Biochemist: How does a small protein grip a surface that mixes aromatic and aliphatic side chains with histidines and charged groups? It has to cover the greasy parts without leaving polar groups stranded. Here the target is a putative transposase DNA-binding domain protein from Bacillota, and we start from a 65-residue minibinder.

Target: MGEIHGIAAVADTGEALVVTSRKLRSVKRLRNKKFKEIYQKRSRCKKGSRKWKKYTCAIARIGSKTDNQQRDILHKMSHKFVAWANDQGVKTTVVGDVEGVQRNTSRRNKKNLKQKRHSRGLNQKMSQWPFGLLLAYLTYKLAALGIDLIKIDESYTTQTCPVCGRKKKPSGRMYQCHCGYTCHRDVHGARNIYAKHKYGEIRALDWSIENIKYLRPAS

Starting binder: MTQAERDRAFDRLLARLMREGPEELAALFRPPEDGDDPDDPDRWLVSPARMPRPYRDFVELLRRQ

Predicted structure:
Amino acid sequence: MGEIHGIAAVADTGEALVVTSRKLRSVKRLRNKKFKEIYQKRSRCKKGSRKWKKYTCAIARIGSKTDNQQRDILHKMSHKFVAWANDQGVKTTVVGDVEGVQRNTSRRNKKNLKQKRHSRGLNQKMSQWPFGLLLAYLTYKLAALGIDLIKIDESYTTQTCPVCGRKKKPSGRMYQCHCGYTCHRDVHGARNIYAKHKYGEIRALDWSIENIKYLRPAS
Amino acid sequence: MTQAERDRAFDRLLARLMREGPEELAALFRPPEDGDDPDDPDRWLVSPARMPRPYRDFVELLRRQ
Repeated sequence: MGEIHGIAAVADTGEALVVTSRKLRSVKRLRNKKFKEIYQKRSRCKKGSRKWKKYTCAIARIGSKTDNQQRDILHKMSHKFVAWANDQGVKTTVVGDVEGVQRNTSRRNKKNLKQKRHSRGLNQKMSQWPFGLLLAYLTYKLAALGIDLIKIDESYTTQTCPVCGRKKKPSGRMYQCHCGYTCHRDVHGARNIYAKHKYGEIRALDWSIENIKYLRPAS
Repeated sequence: MTQAERDRAFDRLLARLMREGPEELAALFRPPEDGDDPDDPDRWLVSPARMPRPYRDFVELLRRQ
């Protein structure tokens, strides 16, 4: 799974898939902006007052609406991936843990109390609901088709060149290594996840990625 | 059952699990640990002991359809 609010996958048939939704991130950003505005207005009200209760209800209504929007998008994305995997004849899907999501804040959390970090980390993973919810949706939809799901440690999969082993954080849409290897960033991560599972290490594939299909869910 | 019906049923199950025991649901997000058995057939879902029973029953039901 990639960092750009989507799914990237490779199959040993030579096919790759990228499913993206810019709307997913936009829904969360708009929700956070509206919450900030309403919380500020509510903070000026006496707790329990008529206006305080009005703003509290507005927060709840906006939260429910945006949660519904997020669930709809994730159902559509997961369905498109699972349909593609089934068309490829895939019997096993390998996913990595979503470790890259925490890079901006994980340094502070690692320096805090471990128990406090564990509780906040759990709550933060729930507040980062789209990644966990997507995995939950993939799990049940793959199960309905008899396709196995394996979760692995995806450490360094986005940074490691499979040709020379050098680590470099991707800075754009393409992963580019000094050795000459280049690949679409999300497909690069997916192929490294495949290699880590298949071979026990990140290395070159025994086959070539021949085609990348790009899908976007409606609206 | 249509896919939309399955999606709604699963969302109701998740909402229930989040109300009743969010710690059980968090097992889906816990990273693999060094001590985890790589040959465990249930490793793909983190751990069967940590999956909530209603979630496991739902997955089993889908596999039978």

Structural biologist: Every structure and binding outcome here is a prediction from a modelled interface, not a measurement. The starting binder lays its first and third helices against a helical face of the target, around Tyr140. Each variant is compared with the template, the best design so far. Residues numbered above 65 are always the target's.

Biochemist: Take Arg63→Phe, in helix 3, where the arginine grazes the target's Ala143 and Gly146. How does this variant bind?

Structural biologist: More weakly than the template, by prediction, and it finds no reliable pose. A rigid ring may suit this rim less well than a flexible, charged chain.

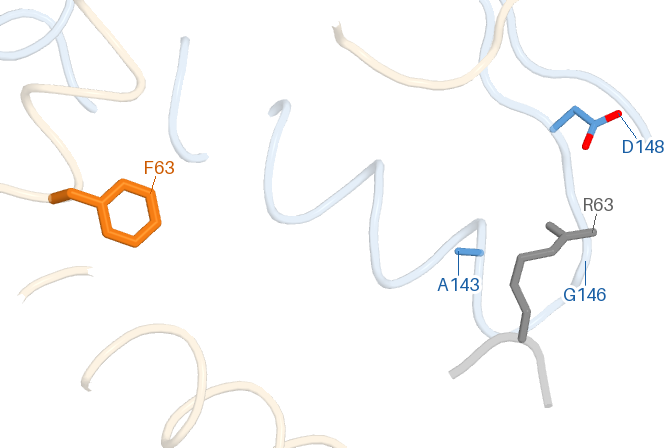
Arg63→Phe overlaid on the template's pose near Ala143, Gly146 and Asp148, with the old side chain gray, the new orange and target residues blue. These views use one predicted model apiece and draw its polar contacts as dashes; the text counts only contacts that most of the models share.

Biochemist: Asp11, in helix 1, packs against and hydrogen-bonds to the target's His75 and Tyr137. Does Asp11→Asn bind more tightly?

Structural biologist: No, less tightly in the model. Asparagine keeps both hydrogen bonds and touches Arg71, while the pose shifts and the binder's Leu14 meets Ala136. The charged carboxylate is probably the better partner here.

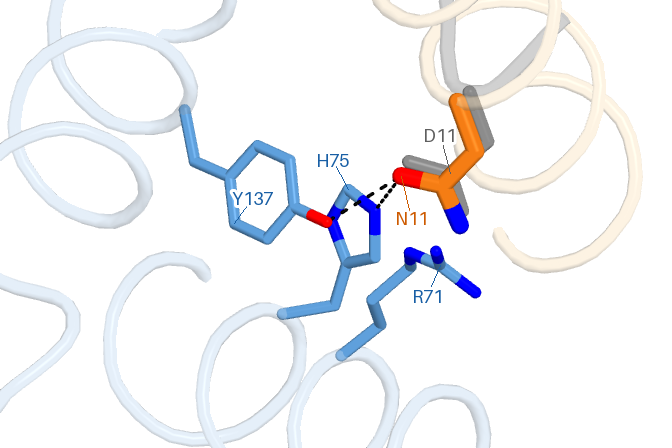
Asp11→Asn with the target's Arg71, His75 and Tyr137.

Biochemist: Phe29 in helix 2 rests on the target's Met126, Phe58 in helix 3 on Tyr140, and Leu45 in the strand has no lasting contact. What do Phe29→His, Leu45→His and Phe58→Tyr together do to affinity?

Structural biologist: They lower predicted affinity sharply, leaving no dependable pose. All three add polarity, which could spoil hydrophobic packing, but their effects can't be separated.

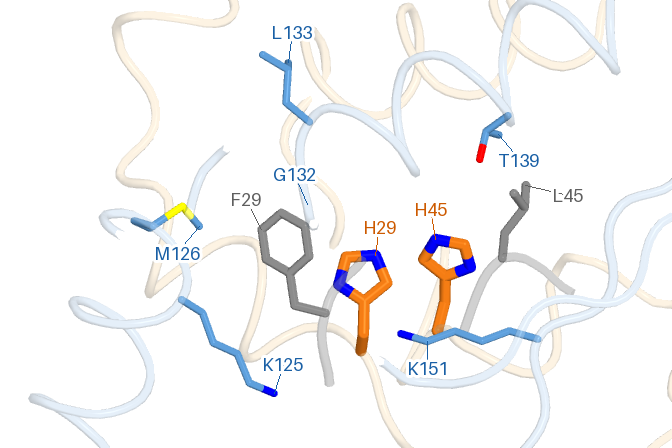
Phe29→His and Leu45→His overlaid on the template's pose, with target residues including Met126, Thr139 and Lys151.

Biochemist: Consider Asp7→Arg, Pro31→Ala and Leu62→His. Asp7 hydrogen-bonds to the target's His75 and Tyr140 and forms a salt bridge with Lys141. The loop residue Pro31 brushes Asp97, and Leu62 sits against Tyr140 and Ala144. Is binding raised, lowered or preserved?

Structural biologist: Greatly lowered in the prediction, with no trustworthy pose. Reversing the charge beside Lys141 is a plausible cause, as is making position 62 polar.

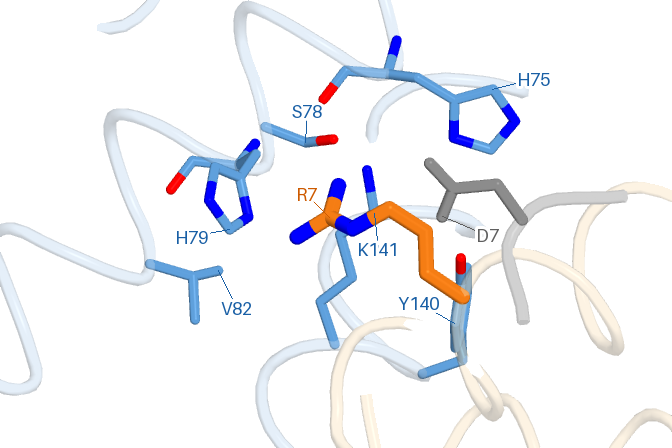
Asp7→Arg overlaid on the template's pose, near the target's His75, Tyr140 and Lys141.

Biochemist: Asp42, in a loop, has no persistent contact, and Tyr55, in helix 3, just reaches the target's Thr139. With Asp42→Ser and Tyr55→Trp, is affinity gained or lost?

Structural biologist: The variant gains predicted affinity and becomes the template. Trp55 packs against Ala136 and Thr139, while Ser42 stays clear. The broader indole probably covers these small side chains better, although the serine may contribute too.

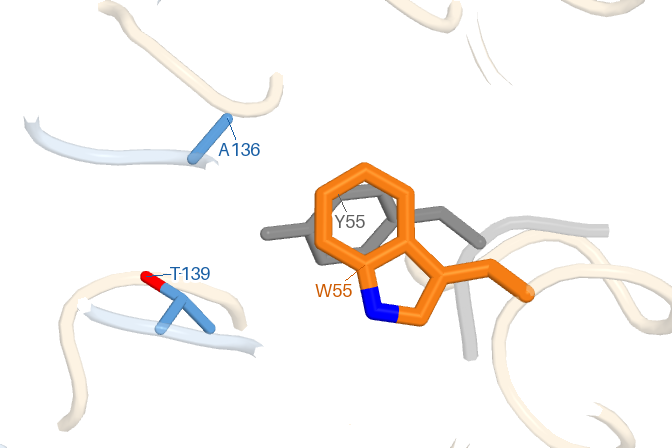
Tyr55→Trp with the target's Ala136 and Thr139.

Biochemist: Arg43, in the strand, makes no regular contact. Weaker or stronger with Arg43→Glu?

Structural biologist: Neither; computed binding is about the same, so the template stays. The pose shifts, but glutamate finds no partner either, which may explain why the charge matters little.

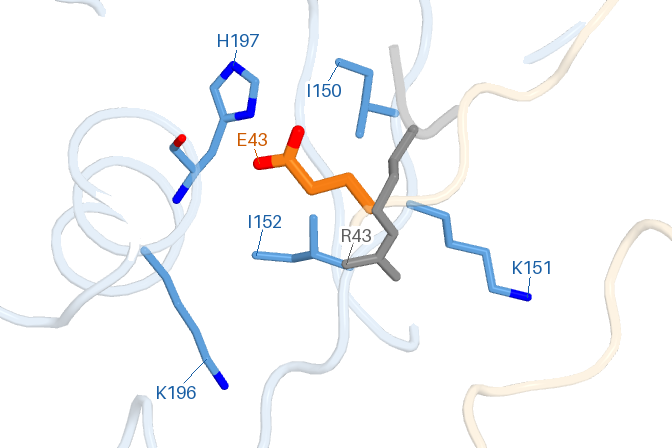
Arg43→Glu near the target's Ile152, Lys196 and His197, with the template overlaid on the new pose.

Biochemist: Now Asp7→Thr with Leu14→Ile, both in helix 1. Asp7 engages the target's His75, Tyr140 and Lys141, while Leu14 skims Trp129 and Leu133. How does binding compare?

Structural biologist: It is predicted to be far weaker, and no pose is convincing. Threonine cannot form the salt bridge, and both replacements are beta-branched, which helices tend to disfavor.

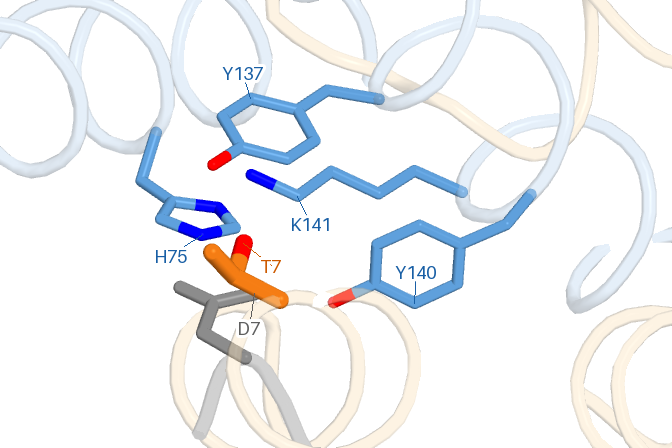
Asp7→Thr overlaid on the template's pose, with the target's His75, Tyr137, Tyr140 and Lys141.

Biochemist: Pair Leu14→Ile with Leu62→Gln instead, replacing the leucine that lies against the target's Tyr140 and Ala144. Is that tighter than the template?

Structural biologist: No, looser in the model. Gln62 keeps Tyr140 but loses Ala144, and Ile14 has no stable contact. The pose shifts, bringing the binder's Val59 onto Tyr140 and Gln3 off His79. The milder loss hints that changing Asp7 was costly in the previous variant, though neither mutation is isolated.

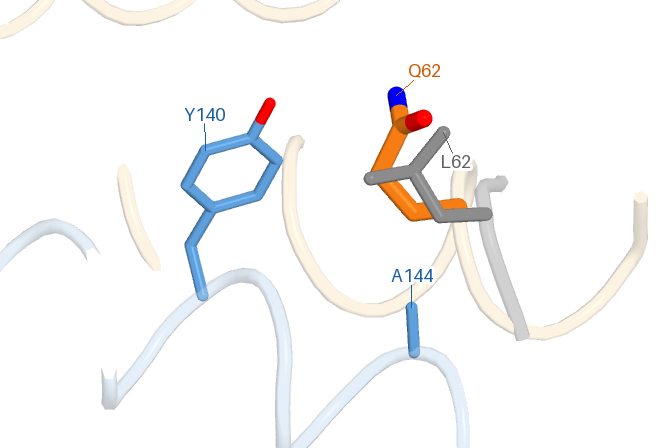
Leu62→Gln with the target's Tyr140 and Ala144.

Biochemist: In this template, Phe10 in helix 1 lies across the target's Ala136, Tyr137 and Tyr140, Phe29 touches Ala136, and Leu45 touches Lys151. What do Phe10→Leu, Phe29→Val and Leu45→Met do to affinity?

Structural biologist: They lower it steeply in the prediction, and the binder sits differently. Leu10 holds the tyrosines but loses Ala136, while Val29 and Met45 make no lasting contact. Greasiness alone seems insufficient; size and shape probably matter too.

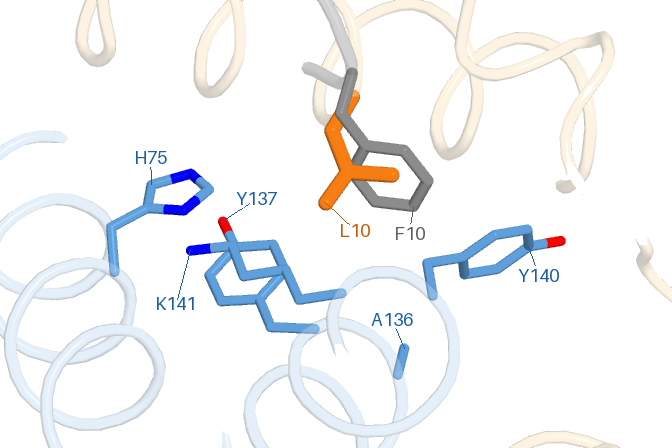
Phe10→Leu with target residues including Ala136, Tyr137 and Tyr140.

Biochemist: Consider Phe10→Gln, Arg30→His and Arg43→Gly. Phe10 has those same three partners, Arg30 in a loop grazes the target's Lys151, and Arg43 is free. What happens to binding?

Structural biologist: Predicted binding falls. Gln10 contacts only Tyr140, with a hydrogen bond, His30 meets Leu122, and Gly43 stays unengaged. In the shifted pose, the binder's Leu14 reaches Tyr137, while Gln3 and Asp7 trade their hydrogen bonds to Tyr140, and Asp7's to His75, for bonds to His79. These apparently don't make up for what is lost, including the phenyl ring.

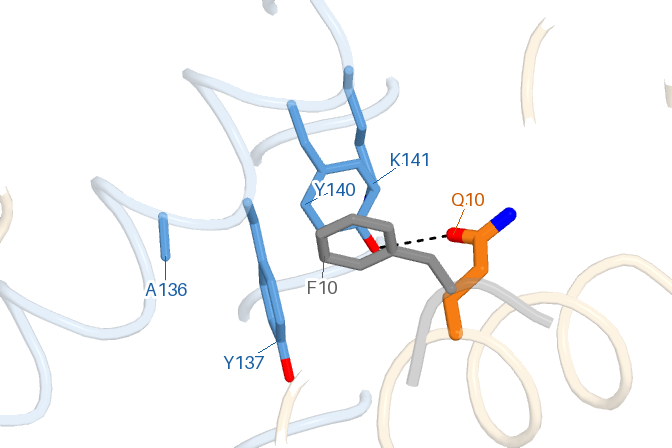
Phe10→Gln with the target's Ala136, Tyr137, Tyr140 and Lys141.

Biochemist: Along the strand and the following loop, Arg43 is free, Leu45 leans on the target's Lys151, and Val46 on Thr139. Do Arg43→Gln, Leu45→Lys and Val46→Ile gain or lose affinity?

Structural biologist: They gain it in the model, and all three enter the template. The pose shifts. Gln43 packs against Ile152 and hydrogen-bonds to His197, and Lys45 forms a salt bridge with Asp148. Ile46 touches Leu149 and Lys151 and makes a backbone-to-backbone hydrogen bond with Leu149. Together they seem to fasten this segment along the target's strand.

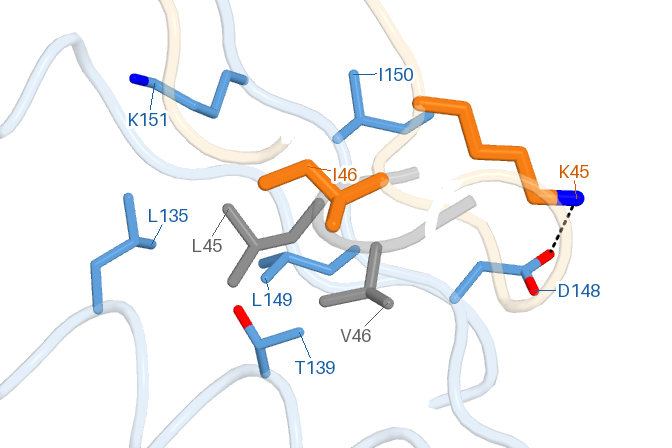
Val46→Ile and Leu45→Lys with target residues including Asp148, Leu149 and Lys151.

Biochemist: Arg6 in helix 1 brushes the target's Tyr140, and Pro22 in helix 2 rests on Leu122. Weaker or stronger with Arg6→Asp and Pro22→Gln?

Structural biologist: Much weaker, as modelled. Asp6 still brushes Tyr140, but Gln22 leaves Leu122, and as the pose shifts the binder's Gln3 and Asp7 each lose a hydrogen bond to Tyr140. An acid beside Asp7, or losing proline's rigidity, might unsettle the fit.

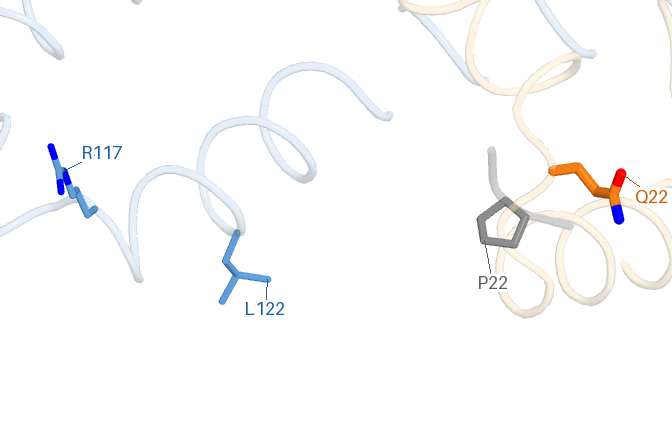
Pro22→Gln with the target's Arg117 and Leu122.

Biochemist: Met51, in a loop, lightly touches the target's Thr139 and Ala143, and Trp55 now covers Ala136, Thr139 and Tyr140. How does the variant with Met51→Arg and Trp55→Val compare?

Structural biologist: It is expected to bind far more weakly, and has no reliable pose. Valine is probably too small to span that patch, though the new charge at 51 could also hurt.

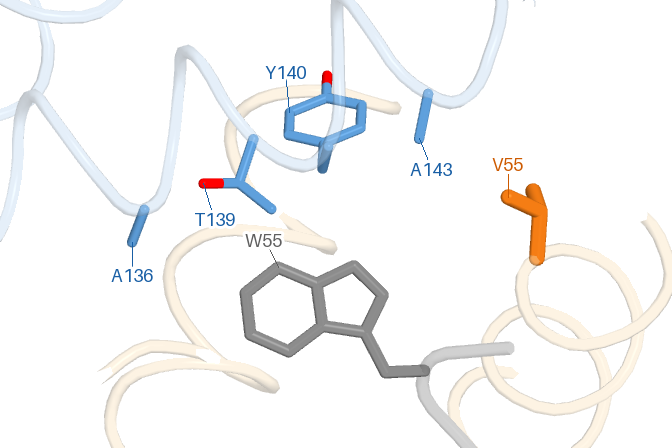
Trp55→Val overlaid on the template's pose, with the target's Ala136, Thr139, Tyr140 and Ala143.

Biochemist: Phe10 spans the target's Ala136, Tyr137 and Tyr140, Gln43 holds Ile152 and His197, and Ile46 holds Leu149 and Lys151. Do Phe10→Met, Gln43→Asn and Ile46→Glu tighten binding?

Structural biologist: No, the prediction is far weaker. Met10 keeps only Tyr140, the shorter Asn43 loses both partners, and Glu46 touches only Leu149, without the backbone bond. The pose shifts: the binder's Leu14 gains Ala136, but Lys45 loses Asp148 and Gln3 slips off His79. Both the helical and strand contacts appear to suffer.

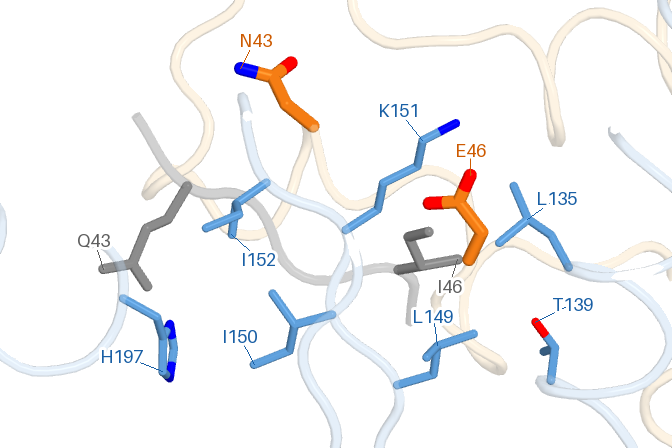
Ile46→Glu and Gln43→Asn with target residues including Leu149, Lys151, Ile152 and His197.

Biochemist: Pro38 sits in a loop with no steady partner on the target. What does Pro38→Ala do to affinity?

Structural biologist: It raises predicted affinity, and the template takes it on. Alanine makes no steady contact either, so contacts don't explain the gain. Perhaps the loop settles more easily.

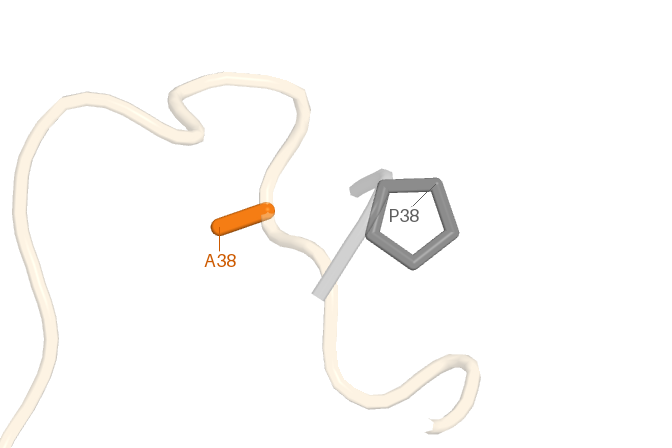
Pro38→Ala with the template overlaid on the new pose and no target residue close enough to draw.

Biochemist: Consider Asp39→Ala in that loop and Arg53→Glu in helix 3, where neither original residue engages the target. Raised, lowered or preserved?

Structural biologist: Roughly preserved in the model, so the template stands. Both replacements also stay off the interface, probably facing solvent.

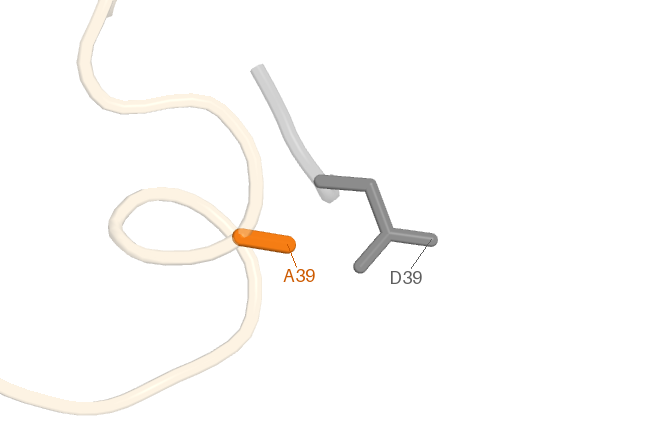
Asp39→Ala with the template overlaid on the new pose and no target residue close enough to draw.

Biochemist: Arg6 grazes the target's Tyr140, and Trp55 covers Ala136, Thr139 and Tyr140. Is affinity gained or lost with Arg6→Lys and Trp55→Phe?

Structural biologist: Neither; predicted affinity is about conserved, and the template is unchanged. Lys6 keeps the charge and the glancing contact. Phe55 loses Ala136 but holds Thr139 and Tyr140, suggesting that a smaller ring can serve in this setting.

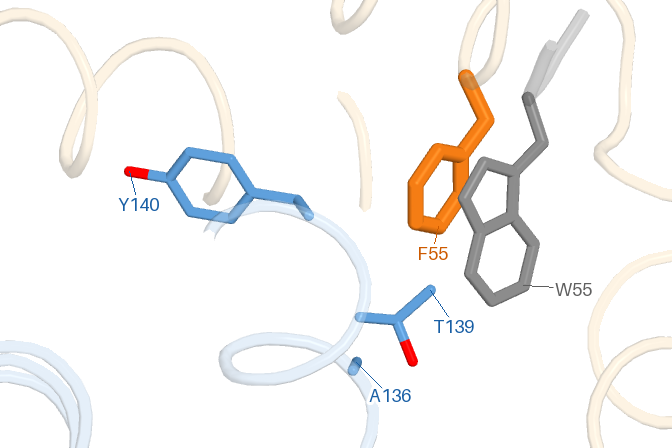
Trp55→Phe with the target's Ala136, Thr139 and Tyr140.

Biochemist: Which design is best overall?

Structural biologist: The one carrying Pro38→Ala, Asp42→Ser, Arg43→Gln, Leu45→Lys, Val46→Ile and Tyr55→Trp. It is predicted to bind far better than the start, with a confidently modelled interface.

Final binder: MTQAERDRAFDRLLARLMREGPEELAALFRPPEDGDDADDPSQWKISPARMPRPWRDFVELLRRQ

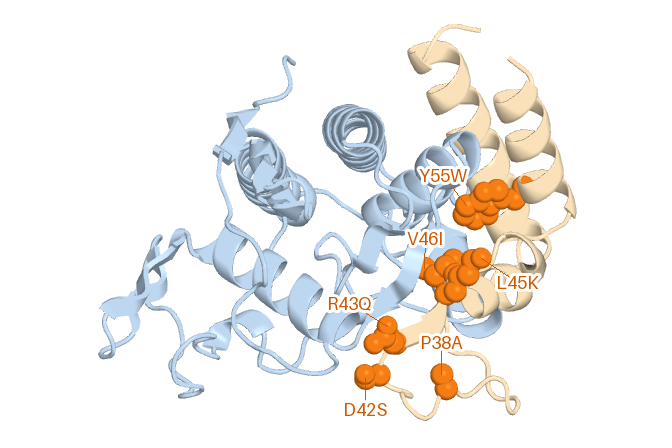
The final complex, with the target pale blue, the binder pale orange and side chains that differ from the start as orange spheres.

Biochemist: So what does this target want from a binder?

Structural biologist: The predictions favor a hydrophobic cover over its helical face, from Ala136 to Ala144. On the binder, that means phenylalanine at 10, tryptophan or phenylalanine at 55, and leucine at 62, supported by Phe29, Phe58 and Val59. Alongside, they favor aspartates at 7 and 11, facing the target's His75, Tyr137, Tyr140 and Lys141.

They also favor pairing with the target's strand, through backbone hydrogen bonds from the binder's Ser42, Trp44 and Ile46 to Asp153, Lys151 and Leu149. There, glutamine at 43 reaches His197, lysine at 45 answers Asp148, and isoleucine at 46 supplies packing. Away from the interface, alanine is preferred to proline at 38, while 39 and 53 appear tolerant.

The modelled results argue against removing either aspartate's charge, replacing the central rings with nonaromatic side chains, making 62 polar, or putting phenylalanine at 63. They also disfavor an acid at 6 combined with loss of Pro22, and an acid at 46 with a shortened 43. Most of these mutations come in groups, so the warnings are firmest for Asp11→Asn and Arg63→Phe, which each appear alone.